The target is a STAS/SEC14 domain-containing protein from Chondromyces.

Target sequence: MIEDSFGKHHLRYTAPALIEFTVRGPISEQDAVGITGFITEHTRTQPDVLVLVDVTEMGSMSPGARKLAAVSAEQVAYRVLAFHGASFQTRLLVTLTIGAMRLLSDSNHEVRFFKSPTEARTWIEARHHALYAAVPTRRSGTF

Starting nanobody, numbered sequentially along the chain: EVQLVESGGGLVQAGGSLRLSCVASGIGANTNFMAWYRQPPGNERDWVATIVRDFPLYADSVKGRFTVSRDNAKNTLYLQMNSLEPEDTATYYCWDIGRGIWGQGTLVTVSS

Predicted starting complex, target first:
């Protein structure tokens, strides 16, 4: 398990492909660059990346931060994005950002909103285990 | 494997200019998602500038003085640094955001 912080925001990586992201306040362009780097560094080789996002204290995102988040979907094979703590306004912001990610990446990643942090964590941990427990330590197949 | 090599650092007087280069080499190398960071002596690395395809982003401390650009045909990222101040003294690193790869760095010393 690897952790880091960018501004007031916290990230945790659990191998092979789970990212936990706690948002605290506004997301600046500098924050977004660091966050994107953390995610890509640990997950760039994984076919199914899962992200659990606590948006309880989420503030605004700068235009550059929103664009970087959207373009990151070209670099990371997002499979699941699970959110908890969303207000109505935060849910709208997240939904718009996810729409941009889908458009840019041509991806079909699953998006879920949960009211309970415990339910969100239990669900995504089970999904992470299910996606990776049946696969050998290397992803074999078509070379 | 993609490798990044910075160059163009050196000693310059305050008010001067330098242009840094970062050459990306290896299979699949490109400059589509790149950043410049700097590490002042005895300090942590600080973000300087990022280029996402053709969209540049800058730290407030360098806006109006530094320009990031790229030449994709040469797989080269550039940082044009104008109006240099002693506070700009640092080792400058390029970073491939999409691959998580850092260069070795190039030292810039700005004398007063």
């Amino acid at each position: 398990m690897i952790e880091d912080s960018f501004g007031k925001h916290h990230l945790r990586y659990t191998a092979p492909a789970l990212i936990e992201f706690t948002v605290r306040g506004p997301i600046s362009e500098q924050d977004a660059v660091g966050i994107t780097g953390f995610i890509t560094e640990h997950t760039r080789t994984q076919p199914d990346v899962l992200v659990l996002v606590d948006v309880t204290e989420m503030g605004s995102m700068s235009p550059g931060a929103r664009k970087l988040a959207a373009v990151s979907a070209e670099q990371v094979a997002y499979r699941v994005l699970a959110f908890h703590g969303a207000s109505f306004q935060t849910r709208l912001l997240v939904t718009l950002t996810i729409g941009a990610m889908r458009l840019l990446s041509d991806s079909n990643h699953e998006v879920r909103f949960f009211k309970s942090p415990t339910e969100a964590r239990t669900w995504i941990e089970a999904r992470h285990h299910a996606l990776y427990a049946a696969v050998p330590t290397r992803r074999s197949g078509t070379f | 494997e993609v490798q990044l090599v910075e160059s163009g650092g050196g000693l310059v007087q305050a008010g001067g200019s330098l242009r840094l280069s970062c050459v990306a080499s290896g299979i699949g190398a490109n400059t589509n998602f790149m950043a410049w960071y700097r590490q002042p002596p005895g300090n942590e690395r600080d973000w300087v500038a990022t280029i996402v395809r053709d969209f540049p982003l800058y730290a407030d401390s360098v806006k109006g003085r530094f320009t990031v650009s790229r030449d994709n045909a040469k797989n080269t990222l550039y940082l044009q640094m104008n109006s240099l101040e002693p506070e700009d003294t640092a080792t400058y690193y390029c970073w491939d955001i999409g691959r998580g790869i850092w260069g070795q760095g190039t030292l810039v010393t700005v004398s007063s």

The structures and binding changes described here are all computed predictions, not measurements.

R99Y, in the nanobody's CDR3, decreases predicted affinity. Arg99 lies against the target's Arg44, two positive charges side by side, and tyrosine keeps the contact without the repulsion. That looks helpful, but the binder's framework residue Tyr37 also loses touch with target Val33, which may outweigh the relief. The starting design remains the incumbent.

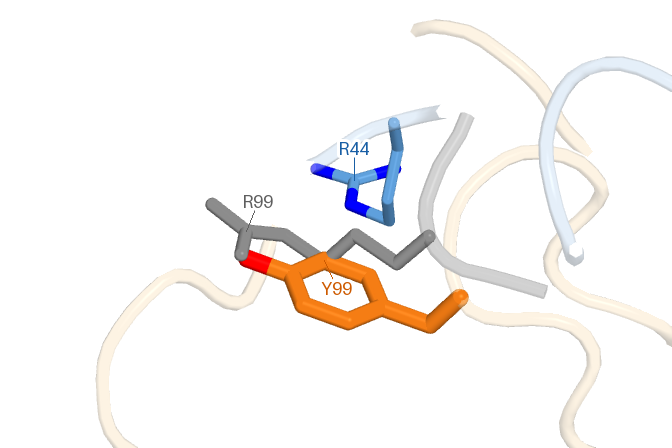
R99Y beside target Arg44, with the old side chain in gray, the new one in orange and the target in blue. Dashes in these pictures mark polar contacts in a single prediction; only those that persist from model to model count as bonds in the text.

With R53L, in CDR2, predicted affinity decreases sharply. Arg53 forms a salt bridge with the target's Glu74, which a neutral leucine cannot do. The mutant has no reliably modelled binding position, so blaming the lost charge pair is an inference.

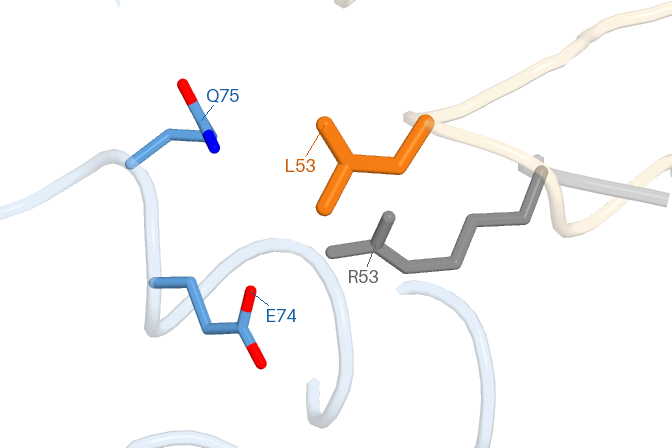
R53L with target Glu74 and Gln75.

I97H, in CDR3, also brings a large decrease in predicted affinity. Ile97 rests on the target's Thr36 while its backbone hydrogen-bonds to Thr40. A polar imidazole may suit this stretch of helix less well than a hydrocarbon, though the mutant complex is too uncertain to inspect.

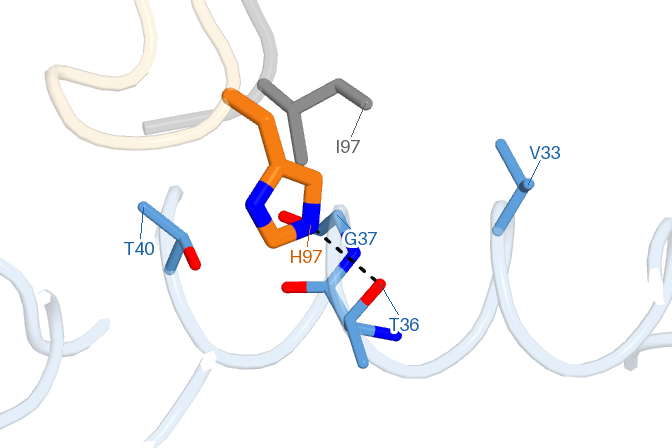
I97H near target Val33, Thr36, Gly37 and Thr40.

V52M leaves predicted affinity essentially unchanged. In CDR2, Val52 touches the target's Val71, and the longer methionine reaches Leu68 as well. The added hydrophobic contact brings no evident benefit, so valine stays.

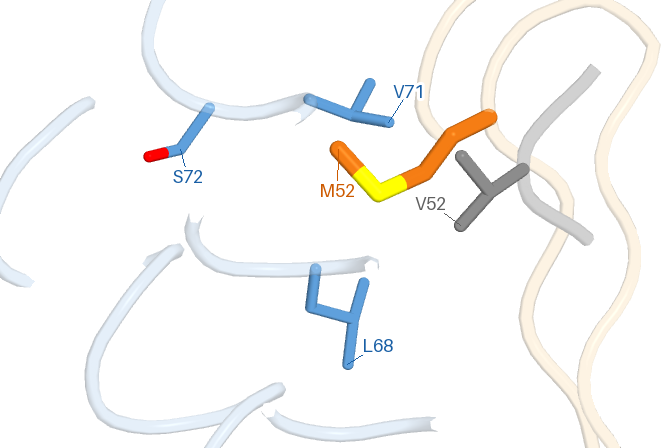
V52M with target Leu68, Val71 and Ser72.

The CDR2 triple mutant V52A/R53K/F55Y increases predicted affinity and becomes the incumbent. Ala52 still touches the target's Val71, Lys53 keeps the salt bridge to Glu74 and also packs against it, and Tyr55 lies on Lys67 as phenylalanine did. The binder's Leu57 gains a contact with target Leu68. Perhaps the loop seats better, but no single mutation can be given the credit.

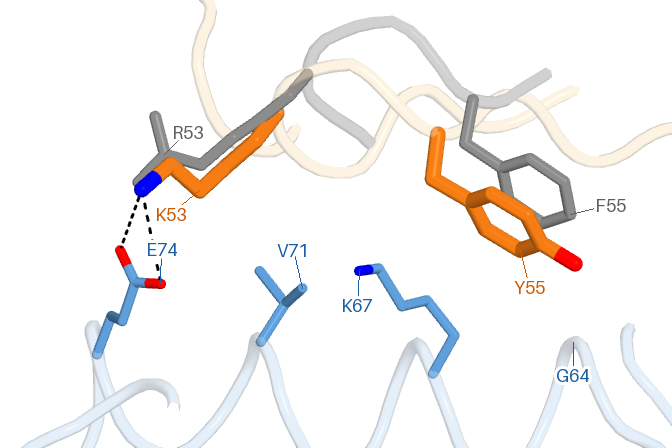
R53K and F55Y among target Gly64, Lys67, Val71 and Glu74.

The reversion K53R makes no appreciable difference to predicted affinity. Arginine, like lysine, packs against the target's Glu74 and pairs with its charge, although the binder's Trp95 loses contact with target Val33. Given the leucine result, a positive charge seems to matter more than which residue supplies it. Lys53 is retained.

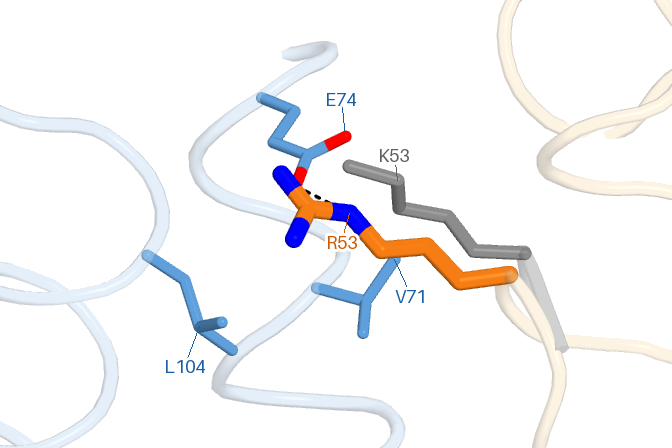
K53R with target Val71, Glu74 and Leu104.

Predicted affinity decreases with T50V, in CDR2. Thr50 only grazes the target's Val33 and Leu68, whereas valine, with a methyl in place of the hydroxyl, packs against both. Meanwhile the binder's Trp95 comes away from Val33. Since that same loss is tolerated in K53R, the contacts do not readily explain this result.

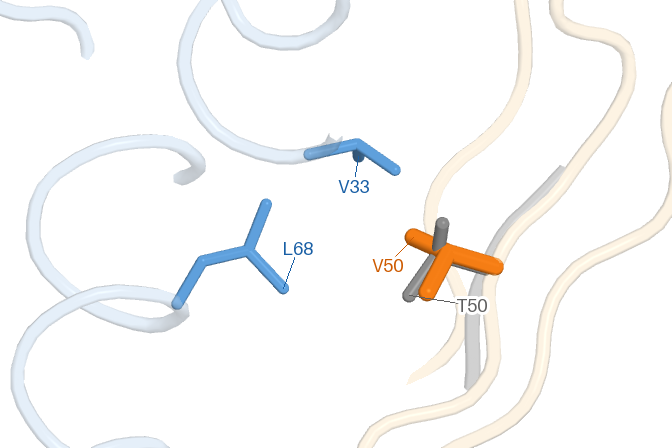
T50V beside target Val33 and Leu68.

Y55G decreases predicted affinity steeply. Tyr55 in CDR2 lies against the target's Lys67, whose methylene chain offers a good surface for a ring. Glycine removes the ring and loosens the backbone. Either could be responsible, as the mutant cannot be placed on the target with confidence.

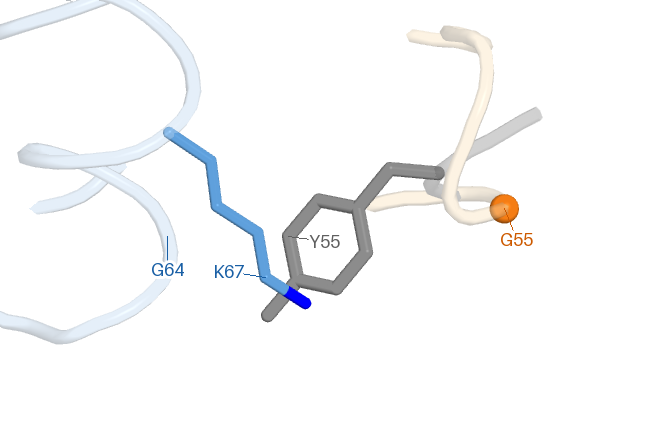
Y55G with target Gly64 and Lys67.

R99Y, now made on the triple mutant, leaves predicted affinity about where it was. Tyrosine again replaces a like-charge encounter with packing against the target's Arg44. Removing that apparent repulsion helps in neither background, suggesting that it costs little, and Arg99 stays.

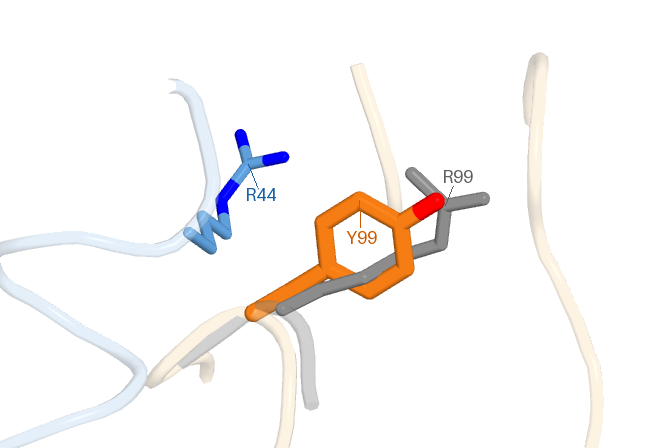
R99Y next to target Arg44.

For Y55R, the decrease in predicted affinity is large. The mutation puts a positive charge where the ring met the target's Lys67, and no trustworthy pose results. Repulsion is plausible, but glycine also fares badly without any charge, so loss of the aromatic surface is the simpler shared explanation.

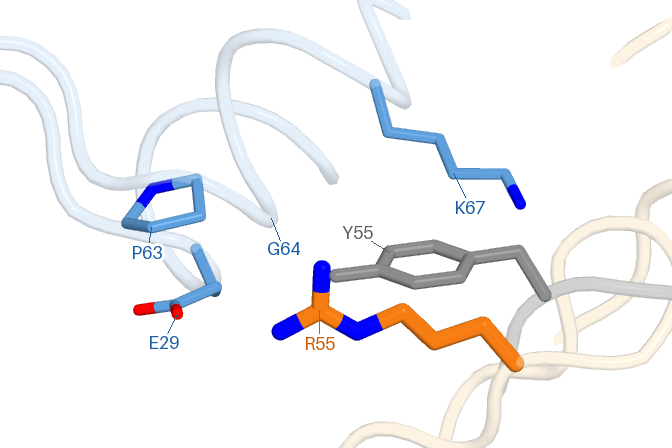
Y55R among target Glu29, Pro63, Gly64 and Lys67.

I97F increases predicted affinity and is carried forward. Ile97's contact with the target's Thr36 and its backbone hydrogen bond to Thr40 give way to a phenyl ring on Gly37. A glycine leaves a shallow hollow in a helix surface, which a flat ring may cover well. Elsewhere, the binder's Tyr55 gains target Gly64, while its Tyr37 and Trp95 both lose target Val33.

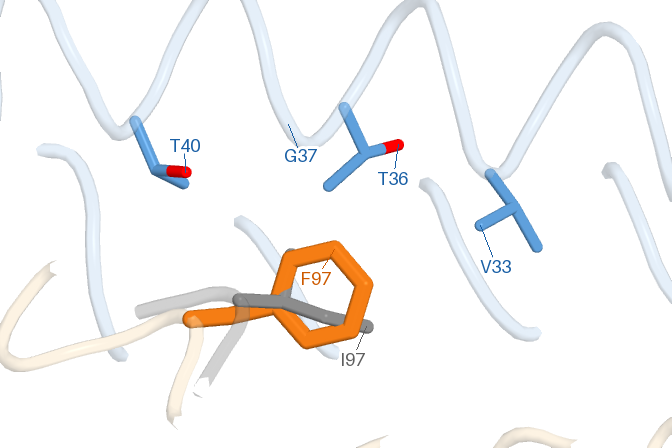
I97F with target Val33, Thr36, Gly37 and Thr40.

F97H decreases predicted affinity relative to this new incumbent. Histidine keeps the contact with the target's Gly37, adds packing on Thr36, and hydrogen-bonds to both Thr36 and the Gly37 backbone. The binder's Phe33, however, loses its own contact with Thr36. Histidine has now trailed both isoleucine and phenylalanine, so its hydrogen bonds probably do not repay the cost of taking a polar ring out of water.

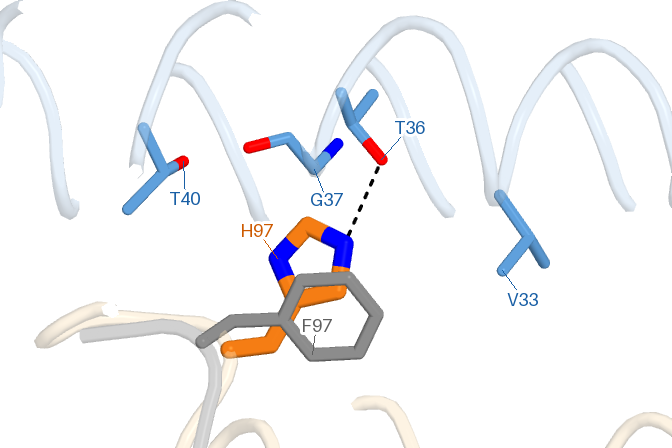
F97H near target Val33, Thr36, Gly37 and Thr40.

A decrease in predicted affinity also follows L57A, in CDR2. Leu57 spans the target's Glu29 and Gly64, while alanine merely brushes Glu29 and Leu68. The binder's Tyr55 picks up packing and a hydrogen bond with Glu29, but its Phe33 loses target Thr36 and Leu68. Leucine's bulk seems to help seat the nanobody across the two helices.

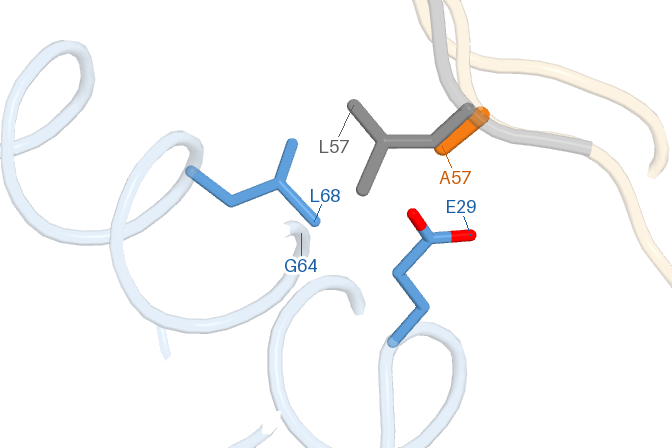
L57A with target Glu29, Gly64 and Leu68.

G98D, in CDR3, greatly decreases predicted affinity. Gly98 makes only glancing contact with the target's Arg44 and Gln75. An aspartate might be expected to pair with that arginine, yet no dependable complex emerges. The loop may need a backbone conformation that favors glycine, or simply lack room for a side chain.

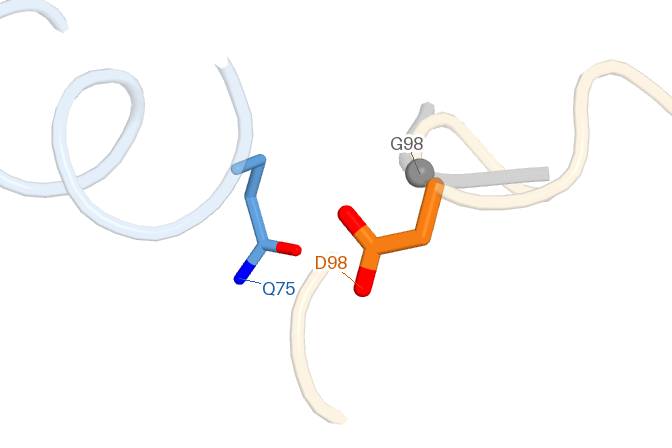
G98D beside target Gln75.

Predicted affinity decreases sharply with A52L. Ala52 sits on the target's Val71, whereas leucine meets Lys67 and Leu68 instead, and the binder's Tyr55 loses target Gly64. Size alone is a doubtful explanation, because methionine is tolerated here in the starting design. Leucine's branched, less adaptable shape may displace CDR2, or the intervening mutations may have left less room.

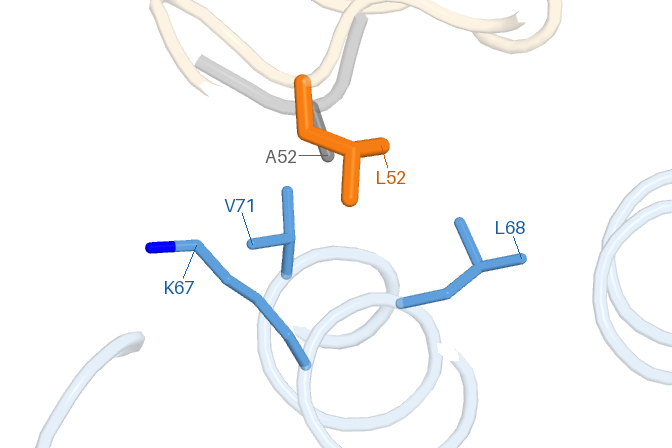
A52L with target Lys67, Leu68 and Val71.

L57Y decreases predicted affinity. Tyrosine keeps leucine's contacts with the target's Glu29 and Gly64, adds Val33 and Leu68, and hydrogen-bonds to the backbones of Gly64 and Leu68. But the binder's Phe33 loses target Thr36 and Val71, and its Tyr55 loses Gly64. The larger residue appears to make its contacts at its neighbors' expense, and Leu57 stays.

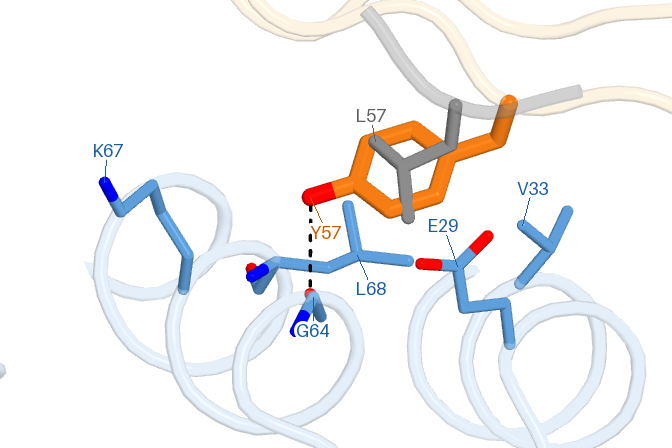
L57Y among target Glu29, Val33, Gly64, Lys67 and Leu68.

With F33L, in CDR1, predicted affinity increases, and the mutation is kept. Phe33 touches the target's Thr36, Leu68, Val71, Ser72 and Gln75, of which leucine retains only Ser72 and Gln75. In exchange, the binder's Ala52 reaches target Leu68, and its Arg99 hydrogen-bonds to Gln75. A smaller side chain may let the flanking loops settle closer.

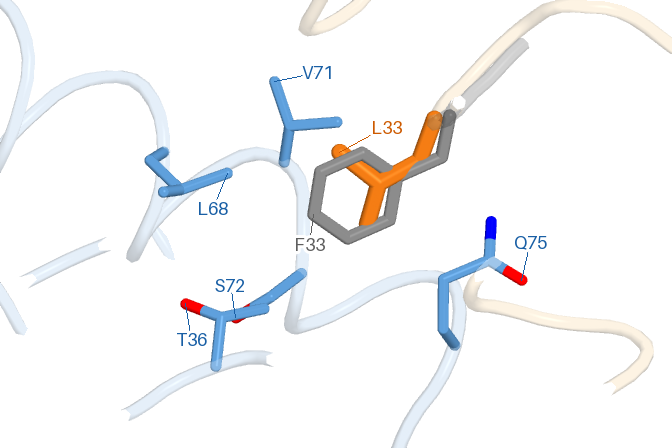
F33L with target Thr36, Leu68, Val71, Ser72 and Gln75.

The best design overall is F33L/V52A/R53K/F55Y/I97F, with a confidently modelled interface and a large increase in predicted affinity over the starting nanobody.

Its sequence: EVQLVESGGGLVQAGGSLRLSCVASGIGANTNLMAWYRQPPGNERDWVATIAKDYPLYADSVKGRFTVSRDNAKNTLYLQMNSLEPEDTATYYCWDFGRGIWGQGTLVTVSS

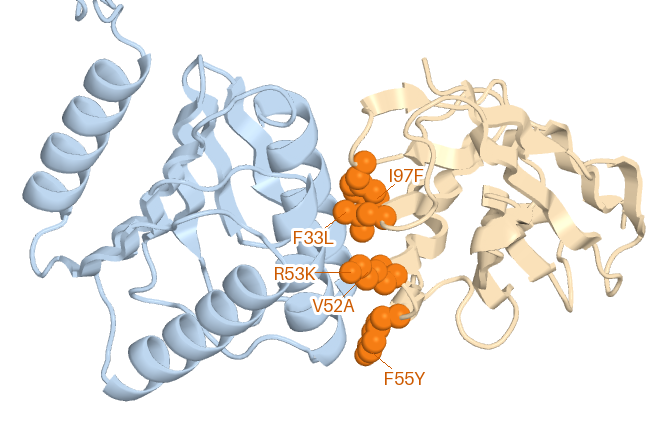
The whole final complex, with the target in pale blue, the binder in pale orange and the side chains that differ from the start as orange spheres.

Against this mostly helical site, the predictions favor a binder that leans heavily on CDR2. They call for lysine or arginine at binder position 53 to pair with target Glu74, an aromatic ring at 55 against target Lys67 and Gly64, and a medium-sized hydrophobe such as leucine at 57, between target Glu29 and Gly64. Alanine at 52 is enough to meet target Leu68 and Val71, and threonine is preferred to valine at 50.

Beyond that loop, they favor phenylalanine at binder position 97 over target Thr36 and Gly37, glycine at 98, and leucine at 33 against target Ser72 and Gln75. The binder's Arg99 ends up hydrogen-bonded to target Gln75, and its framework Trp47, never varied, covers target Gln30 and Val33.

In the binder, the predictions argue against losing the charge at 53 or the ring at 55, and against histidine at 97, aspartate at 98, leucine at 52, and alanine or tyrosine at 57. Extra contacts at the mutated residue are a poor guide to predicted affinity here, so each side chain is best judged together with what its neighbors gain or lose.